# Nanobody design against 7,8-dihydroneopterin aldolase

The target was 7,8-dihydroneopterin aldolase, a folate biosynthesis enzyme, from Mariprofundus erugo. The site covered the first strand of the chain shown, part of a neighbouring strand with the loop leading into it, and one face of a helix.

Target sequence: MIEGLEIATVIGIYDWERDIQQRIRLDIEMLWDISKAAASDDIRDALDYHAITTRLLEYVESASFGLIESLAEGCAGIILNEFSVPWLRLKLSKPLPDLGMKHAAIVIERGVLPG

Starting nanobody: QVQLVESGGGLVQAGDSLRLSCAASGRTLHLIAMAWFRQAPGKEREFVAAIDLIDGSTYYADSVRGRFTISKDNAKNTVNLRMNSLKSEDTAIYYCAAARLLFRDLIREPEQYEYWGQGTQVTVSS

Predicted starting complex, target first:
């Protein structure tokens, strides 16, 4: 699980949002076939969280989407397709610094749960 | 490609104050956090202070809380460390560090930070 990954990006449809960096937060639950990695003790068979977070950083920091839905779908697609993760649940939120501030969030679930 | 340049180090007496600056240049737009670490001879690099560049939240090692203050100057892409009531134990090379991603629970860990300066020596004599 990747929990509390924060990255600065340009996000939002309003003119003032196009000119500033805003913090987004990603919380990502992923299922992976651990039995192959456990049996082989091979890093190539284990989920590489460092590679995933590095790739997501590169994607998110270069993005300038208007909609958080578009950014979330892009992030989910990278994990599913480039890292062959069979299933994930991804929450992307655009939190503000103070607890009294409004925020926007989306939760998407993609792939096939085992079982 | 981010470059960090520390300045403001030197030799001072115990009880004195000193101000360190870290100037960030290059692709600084995406930086989300900056921090100061220090390393005394024969010791491990240790966390001193950090600042969240988006919301301004600050974090301190217990050994410096109340004596050191970290702040940012958005107009100059500079992070400062004001060090008051300096002790001989504060003698070290002070390093500036920066990151483009943040796991907030790890803000005190050197592995959190991708970019590092060359360091500036602070020597506190008794």
């Amino acid at each position: 699980m990747i929990e509390g990954l924060e990255i600065a990006t340009v996000i939002g449809i309003y003119d003032w949002e196009r000119d500033i960096q805003q913090r987004i937060r990603l919380d990502i639950e992923m299922l992976w076939d651990i039995s192959k990695a456990a049996a082989s003790d091979d890093i190539r068979d284990a989920l590489d969280y460092h590679a995933i977070t590095t790739r997501l950083l590169e994607y998110v920091e270069s993005a300038s989407f208007g909609l958080i839905e578009s950014l979330a779908e892009g992030c989910a697609g990278i994990i599913l397709n480039e890292f062959s993760v069979p299933w994930l649940r991804l929450k992307l939120s655009k939190p503000l610094p103070d607890l009294g501030m409004k925020h926007a969030a989306i939760v998407i679930e993609r792939g096939v749960l085992p079982g | 490609q981010v470059q960090l340049v520390e300045s403001g180090g030197g030799l001072v007496q115990a009880g004195d104050s000193l101000r360190l600056s870290c100037a960030a240049s290059g692709r600084t737009l995406h930086l989300i956090a900056m921090a100061w670490f220090r390393q005394a001879p024969g010791k491990e690099r240790e966390f001193v202070a950090a600042i969240d560049l988006i919301d301004g939240s600050t974090y301190y090692a217990d050994s410096v809380r109340g004596r050191f203050t970290i702040s940012k100057d958005n107009a100059k892409n500079t992070v400062n460390l004001r060090m008051n009531s300096l002790k001989s134990e504060d003698t070290a090379i002070y390093y500036c560090a920066a990151a483009r991603l943040l796991f907030r629970d790890l803000i005190r860990e050197p592995e959190q930070y991708e970019y590092w300066g060359q360091g500036t020596q602070v020597t506190v004599s008794s």

All structures and binding effects here were computed rather than measured, and may be mistaken. Numbering runs sequentially along each chain, without an antibody scheme. Each candidate was made from the best design so far, called the reference, and compared with it. Substitutions always refer to the binder.

## The CDR1 and CDR2 contacts and adjoining CDR3

The first candidate carried H30F. In CDR1, H30 had hydrogen-bonded to target Q21 and rested against target E61. The substitution was predicted to be deleterious. Phenylalanine touched target T9, Q21 and E61, but could not make the hydrogen bond, and binder F103 lost contact with target T53. These losses may have outweighed the added packing.

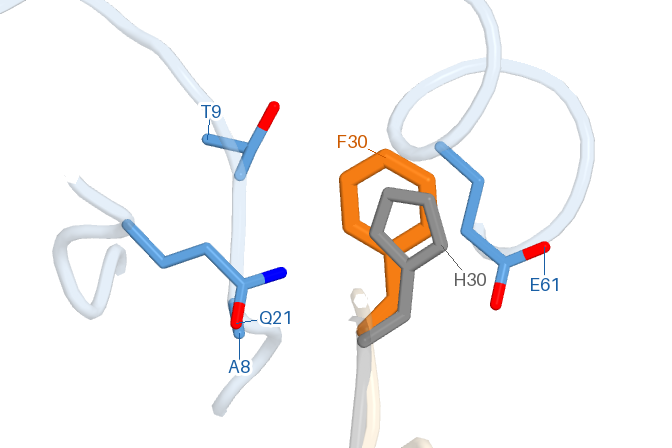
H30F near target T9, Q21 and E61, with the old side chain in gray, the new one in orange and target residues in blue. Here and below, any dashes link polar atoms that lie close in one sampled model; the text goes by what most predictions agree on, which may be fewer bonds.

I54T/R100H/L101I changed CDR2 and CDR3 together. I54 had packed against target R23, R100 against target L57 with a salt bridge to E61, and L101 against target L5 and L57. The candidate ranked far lower. It had no reliable pose, so the cost could not be assigned to any one substitution.

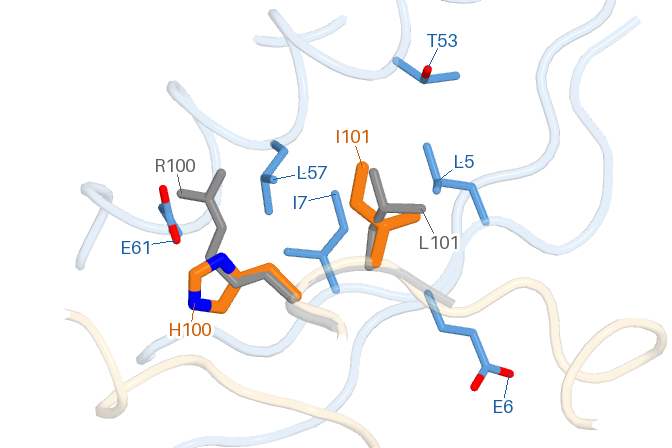
L101I and R100H with target L5, L57 and E61.

D52E lengthened a CDR2 acid that formed a salt bridge with target R23 but also lay near the like-charged target E6. By the model, this candidate was less likely to bind. Glutamate kept both interactions, while binder H30 and I54 gained contacts. The contacts did not explain the decline, although the possible repulsion remained.

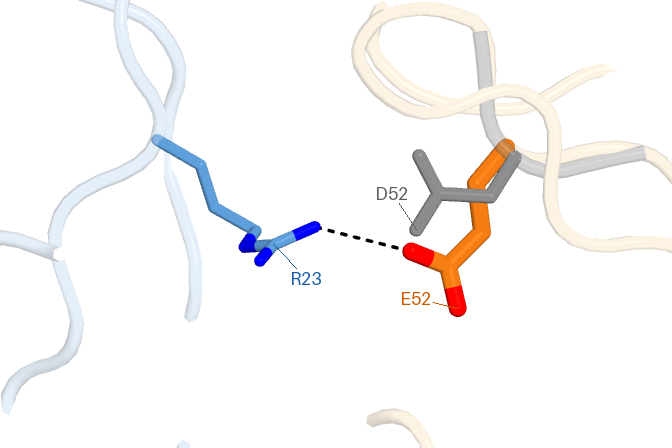
D52E beside target R23.

In L29E/I54P/D55N, the original L29 had leaned on target Q21, I54 on target R23, and D55 had paired with the charge of that same arginine. The combination ranked lower. Proline still packed against R23, but E29 and N55 only grazed their partners. Weaker packing and the missing salt bridge were both plausible causes.

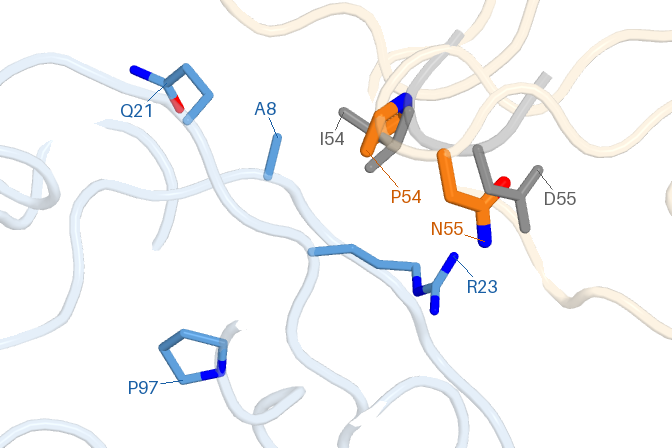
I54P and D55N near target A8, Q21 and R23.

H30F/A99P/L101M replaced the histidine contacting target Q21 and E61, a CDR3 alanine with no steady target contact, and the leucine against target L5 and L57. It was predicted to be strongly damaging. No dependable pose emerged. H30F had already fared poorly alone, and proline may have distorted CDR3, but their shares were unknown.

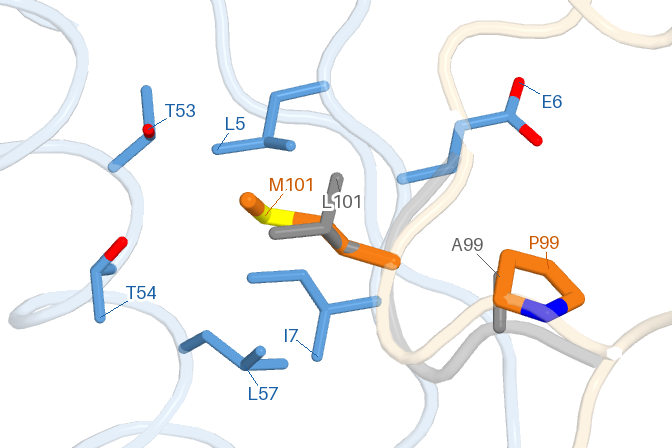
L101M and A99P near target L5, T53 and L57.

I54L swapped the isoleucine lying against target R23 for its isomer. The model found this advantageous, and the candidate became the reference. Leucine packed against the same arginine, so the contacts offered no clear explanation. Branching farther from the backbone may have let it fit the nonpolar stem of R23 better.

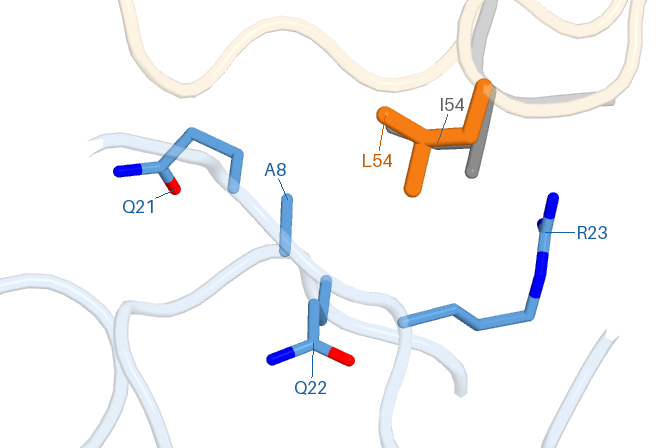
I54L with target A8, Q21, Q22 and R23.

## CDR3 along the first strand

L54V/L102I/R104V altered the leucine against target R23 and two CDR3 residues. L102 had made a backbone-to-backbone hydrogen bond with target E6, while R104 had formed a salt bridge with E6 close to the positive target R23. This candidate was much less likely to bind, by the model. Its placement was uncertain. Valine could not supply the salt bridge, though the other changes may also have mattered.

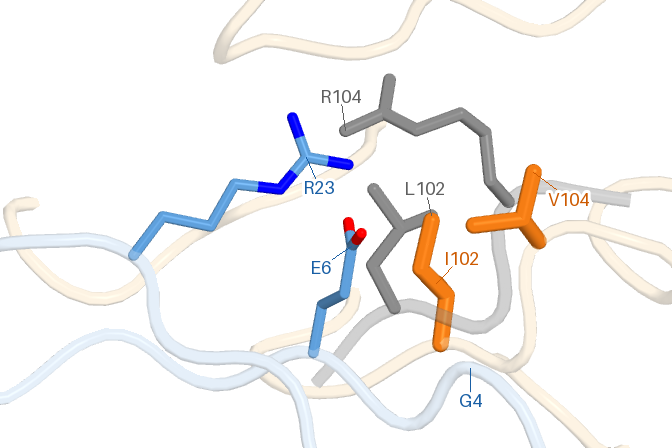
R104V and L102I near target G4, E6 and R23.

L102T changed only the residue whose backbone bonded to target E6. It ranked far below the reference, and no convincing pose was found. Threonine has the same backbone groups, so the result suggested that the leucine side chain helped hold the loop in position.

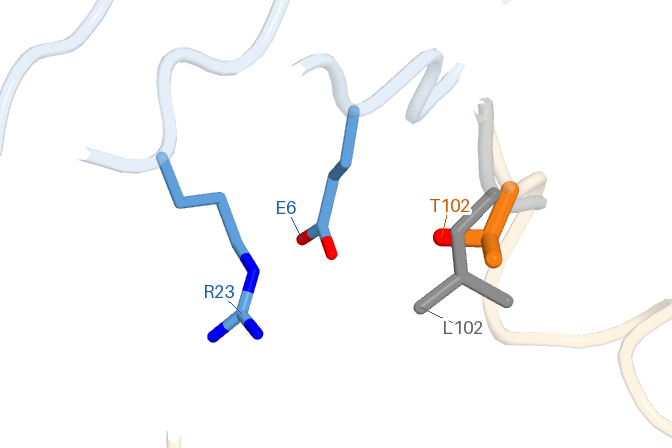
L102T beside target E6 and R23.

R104H replaced the arginine paired with target E6 and was predicted to be highly deleterious. Histidine hydrogen-bonded to E6, packed against target G4 and made a backbone hydrogen bond with it. Being shorter and mostly uncharged, it lost the salt bridge, for which these new contacts apparently did not compensate.

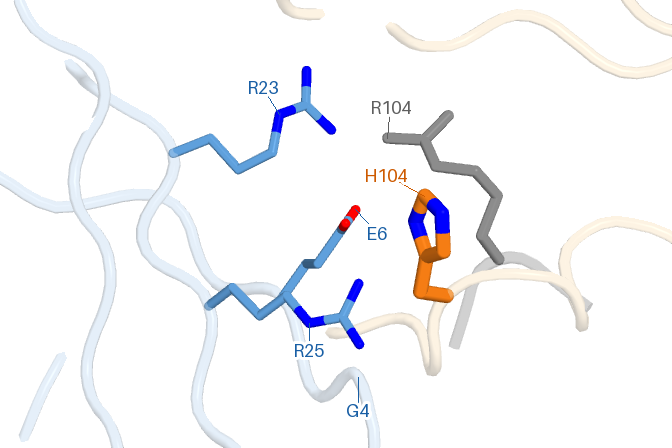
R104H among target G4, E6, R23 and R25.

L101V shortened the side chain resting on target L5 and L57. The candidate ranked much lower. Valine still touched both leucines, but probably filled the nonpolar space between strand and helix less completely.

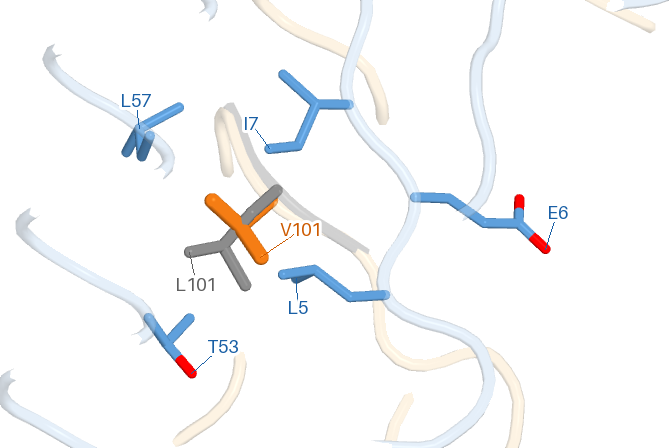
L101V with target L5, T53 and L57.

R104E reversed the charge of the residue that paired with target E6 and lay near target R23. By the model, binding became far less likely, and the binder had no well-defined pose. An acid might have suited R23, but would be expected to repel E6. Together with R104H, this pointed to E6 as the more important partner.

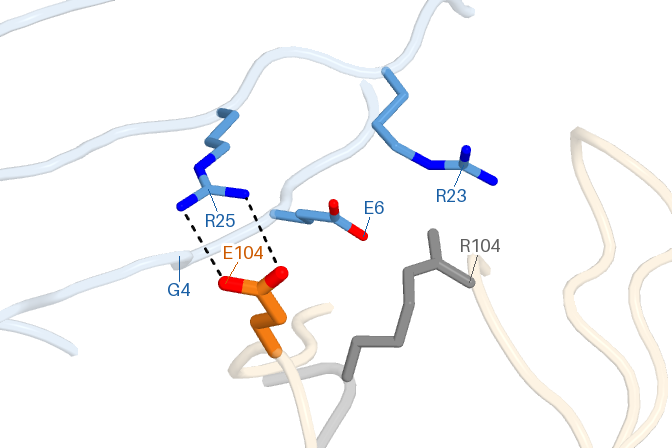
R104E among target G4, E6, R23 and R25.

## The helix face and the rim around it

H30R/D55E/L101Y enlarged three residues. H30 had contacted target Q21 and E61, D55 had formed a salt bridge with target R23, and L101 had packed on target L5 and L57. The set was predicted to be damaging. E55 kept the salt bridge, and R30 traded the hydrogen bond to Q21 for one to the E61 backbone. Y101 touched L5 and target T53 but no longer L57, and binder L29 left Q21. Either packing loss could have contributed.

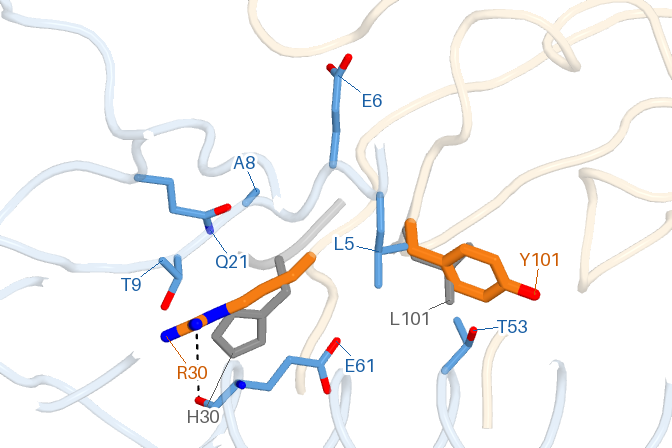
H30R and L101Y near target L5, Q21, T53 and E61.

R27K/D52T/L101M changed a CDR1 arginine that brushed target E61, the aspartate between target R23 and E6, and the leucine on target L5 and L57. It ranked higher and became the new reference. Neither K27 nor T52 made steady target contact, whereas M101 reached T53 as well as both target leucines. Binder L54 gained target A8 and Q22, and binder L102 now packed against E6. Methionine's flexible reach and the removal of an acid near E6 may both have helped, but neither was tested alone.

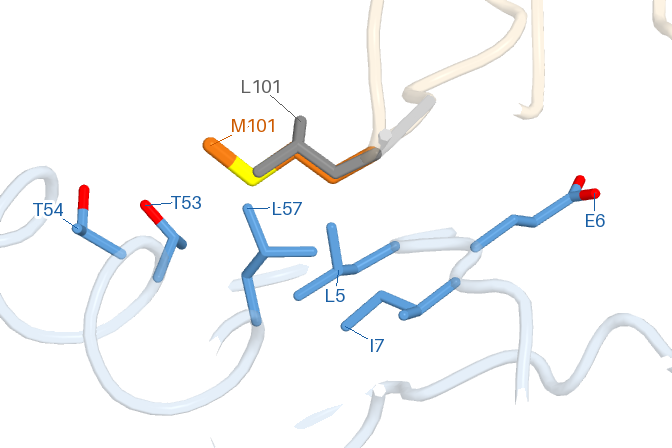
L101M with target L5, T53 and L57.

## The strands and their neighbouring contacts

L54P/F103Y/R104K followed. L54 had lain across target A8, Q21, Q22 and R23, F103 had covered target I2 through L5, and R104 had packed and paired with target E6. The prediction was strongly deleterious, with no trustworthy pose. Retaining a positive charge at binder position 104 was not enough in this combination, though lysine itself could not be singled out.

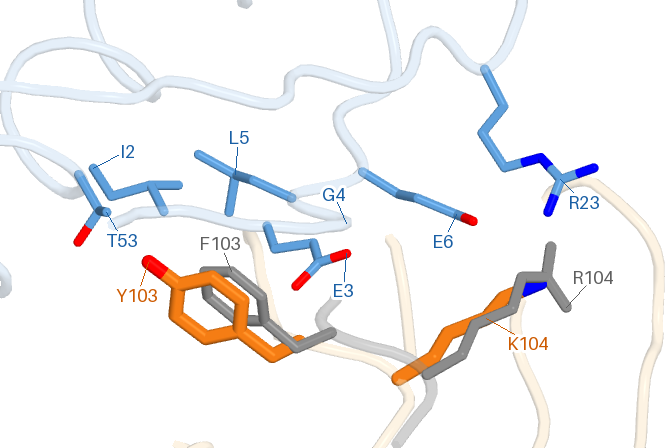
F103Y and R104K along target I2 to E6, with R23 and T53.

In L29T/R100H/L102I, L29 had touched target Q21, R100 had contacted target L57 and paired with E61, and L102 had both bonded to and packed on target E6. This candidate ranked far lower. T29 kept Q21, which binder H30 also packed against, H100 kept L57, and I102 kept the backbone bond. The E61 salt bridge and the packing of position 102 on E6 disappeared, and either loss might have been costly.

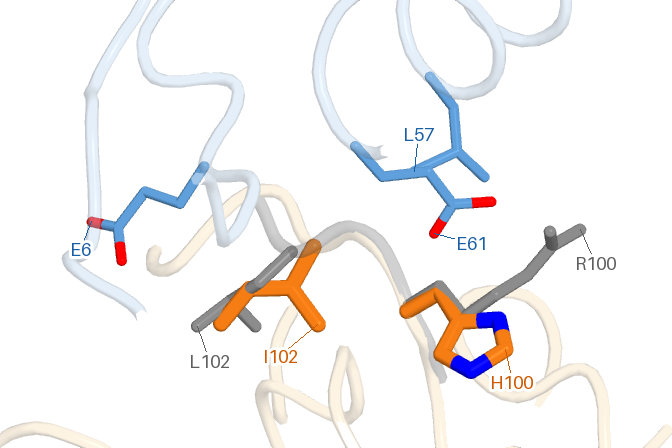
R100H and L102I with target E6, L57 and E61.

L54I/D55L/R104Y replaced the leucine spanning target A8 and Q21 to R23, an aspartate that by then only skimmed R23, and the arginine paired with target E6. The model judged it much less likely to bind and could not place it reliably. It undid an earlier gain and removed the charge facing E6, both plausible contributors.

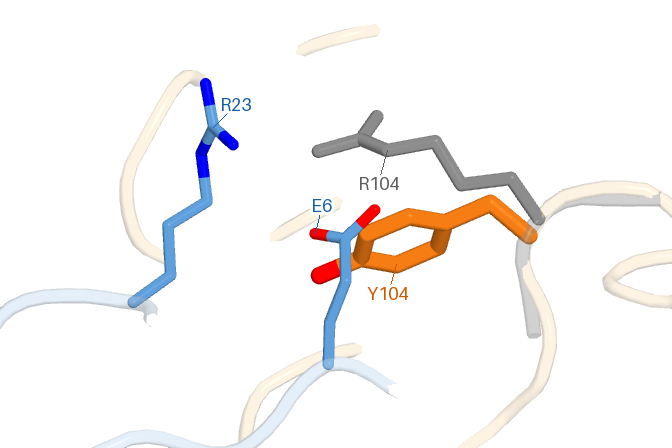
R104Y near target E6 and R23, with the variant laid onto the earlier design's pose.

I32L/L102N/F103Y changed three residues on the target's first strand: I32 of CDR1 against E6 and I7, L102 against E6, and F103 over I2 through L5. It was predicted to be severely damaging. No credible pose resulted. Added polarity at binder positions 102 and 103 may have disturbed packing, but the effects could not be separated.

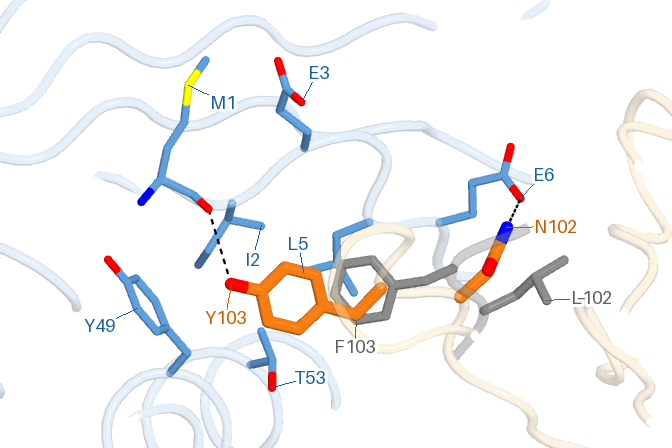
F103Y and L102N near target I2, L5, E6 and T53.

## The assembled interface

The best design carried R27K/D52T/I54L/L101M. It ranked far above the starting nanobody, and its predicted interface was of moderate confidence.

Final nanobody: QVQLVESGGGLVQAGDSLRLSCAASGKTLHLIAMAWFRQAPGKEREFVAAITLLDGSTYYADSVRGRFTISKDNAKNTVNLRMNSLKSEDTAIYYCAAARMLFRDLIREPEQYEYWGQGTQVTVSS

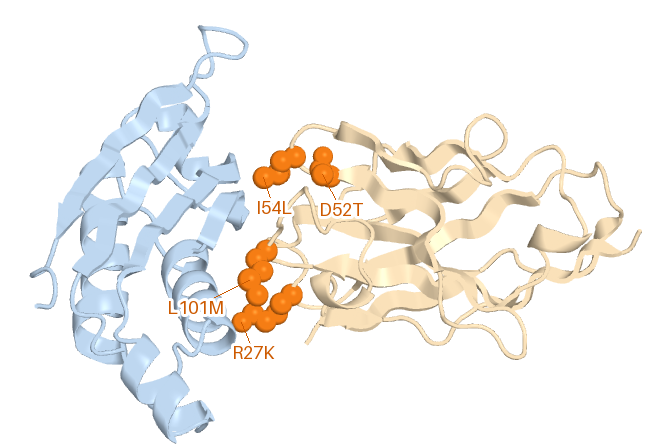
The whole final complex, with the target in pale blue, the binder in pale orange and side chains that differ from the start as orange spheres.

## What the predictions favored

The predictions favored a CDR3 laid along the target's first strand. Single substitutions supported a long nonpolar side chain at binder position 101 against target L5 and L57, leucine at 102 with its backbone bonded to target E6, and arginine at 104 pairing with E6. Methionine occupied 101 in the best design, though its own contribution was not isolated. Binder R100, paired with target E61, and F103, over target I2 through L5, were retained but had only been varied in combinations.

Around this core, the model preferred leucine to isoleucine at binder position 54 against target R23, and histidine to phenylalanine at 30 near target E61. Binder L29 and I32 completed the packing, while an acid at 52 appeared dispensable. The changes to avoid, by these predictions, were valine at 101, threonine at 102, a longer acid at 52, and loss or reversal of the positive charge at 104.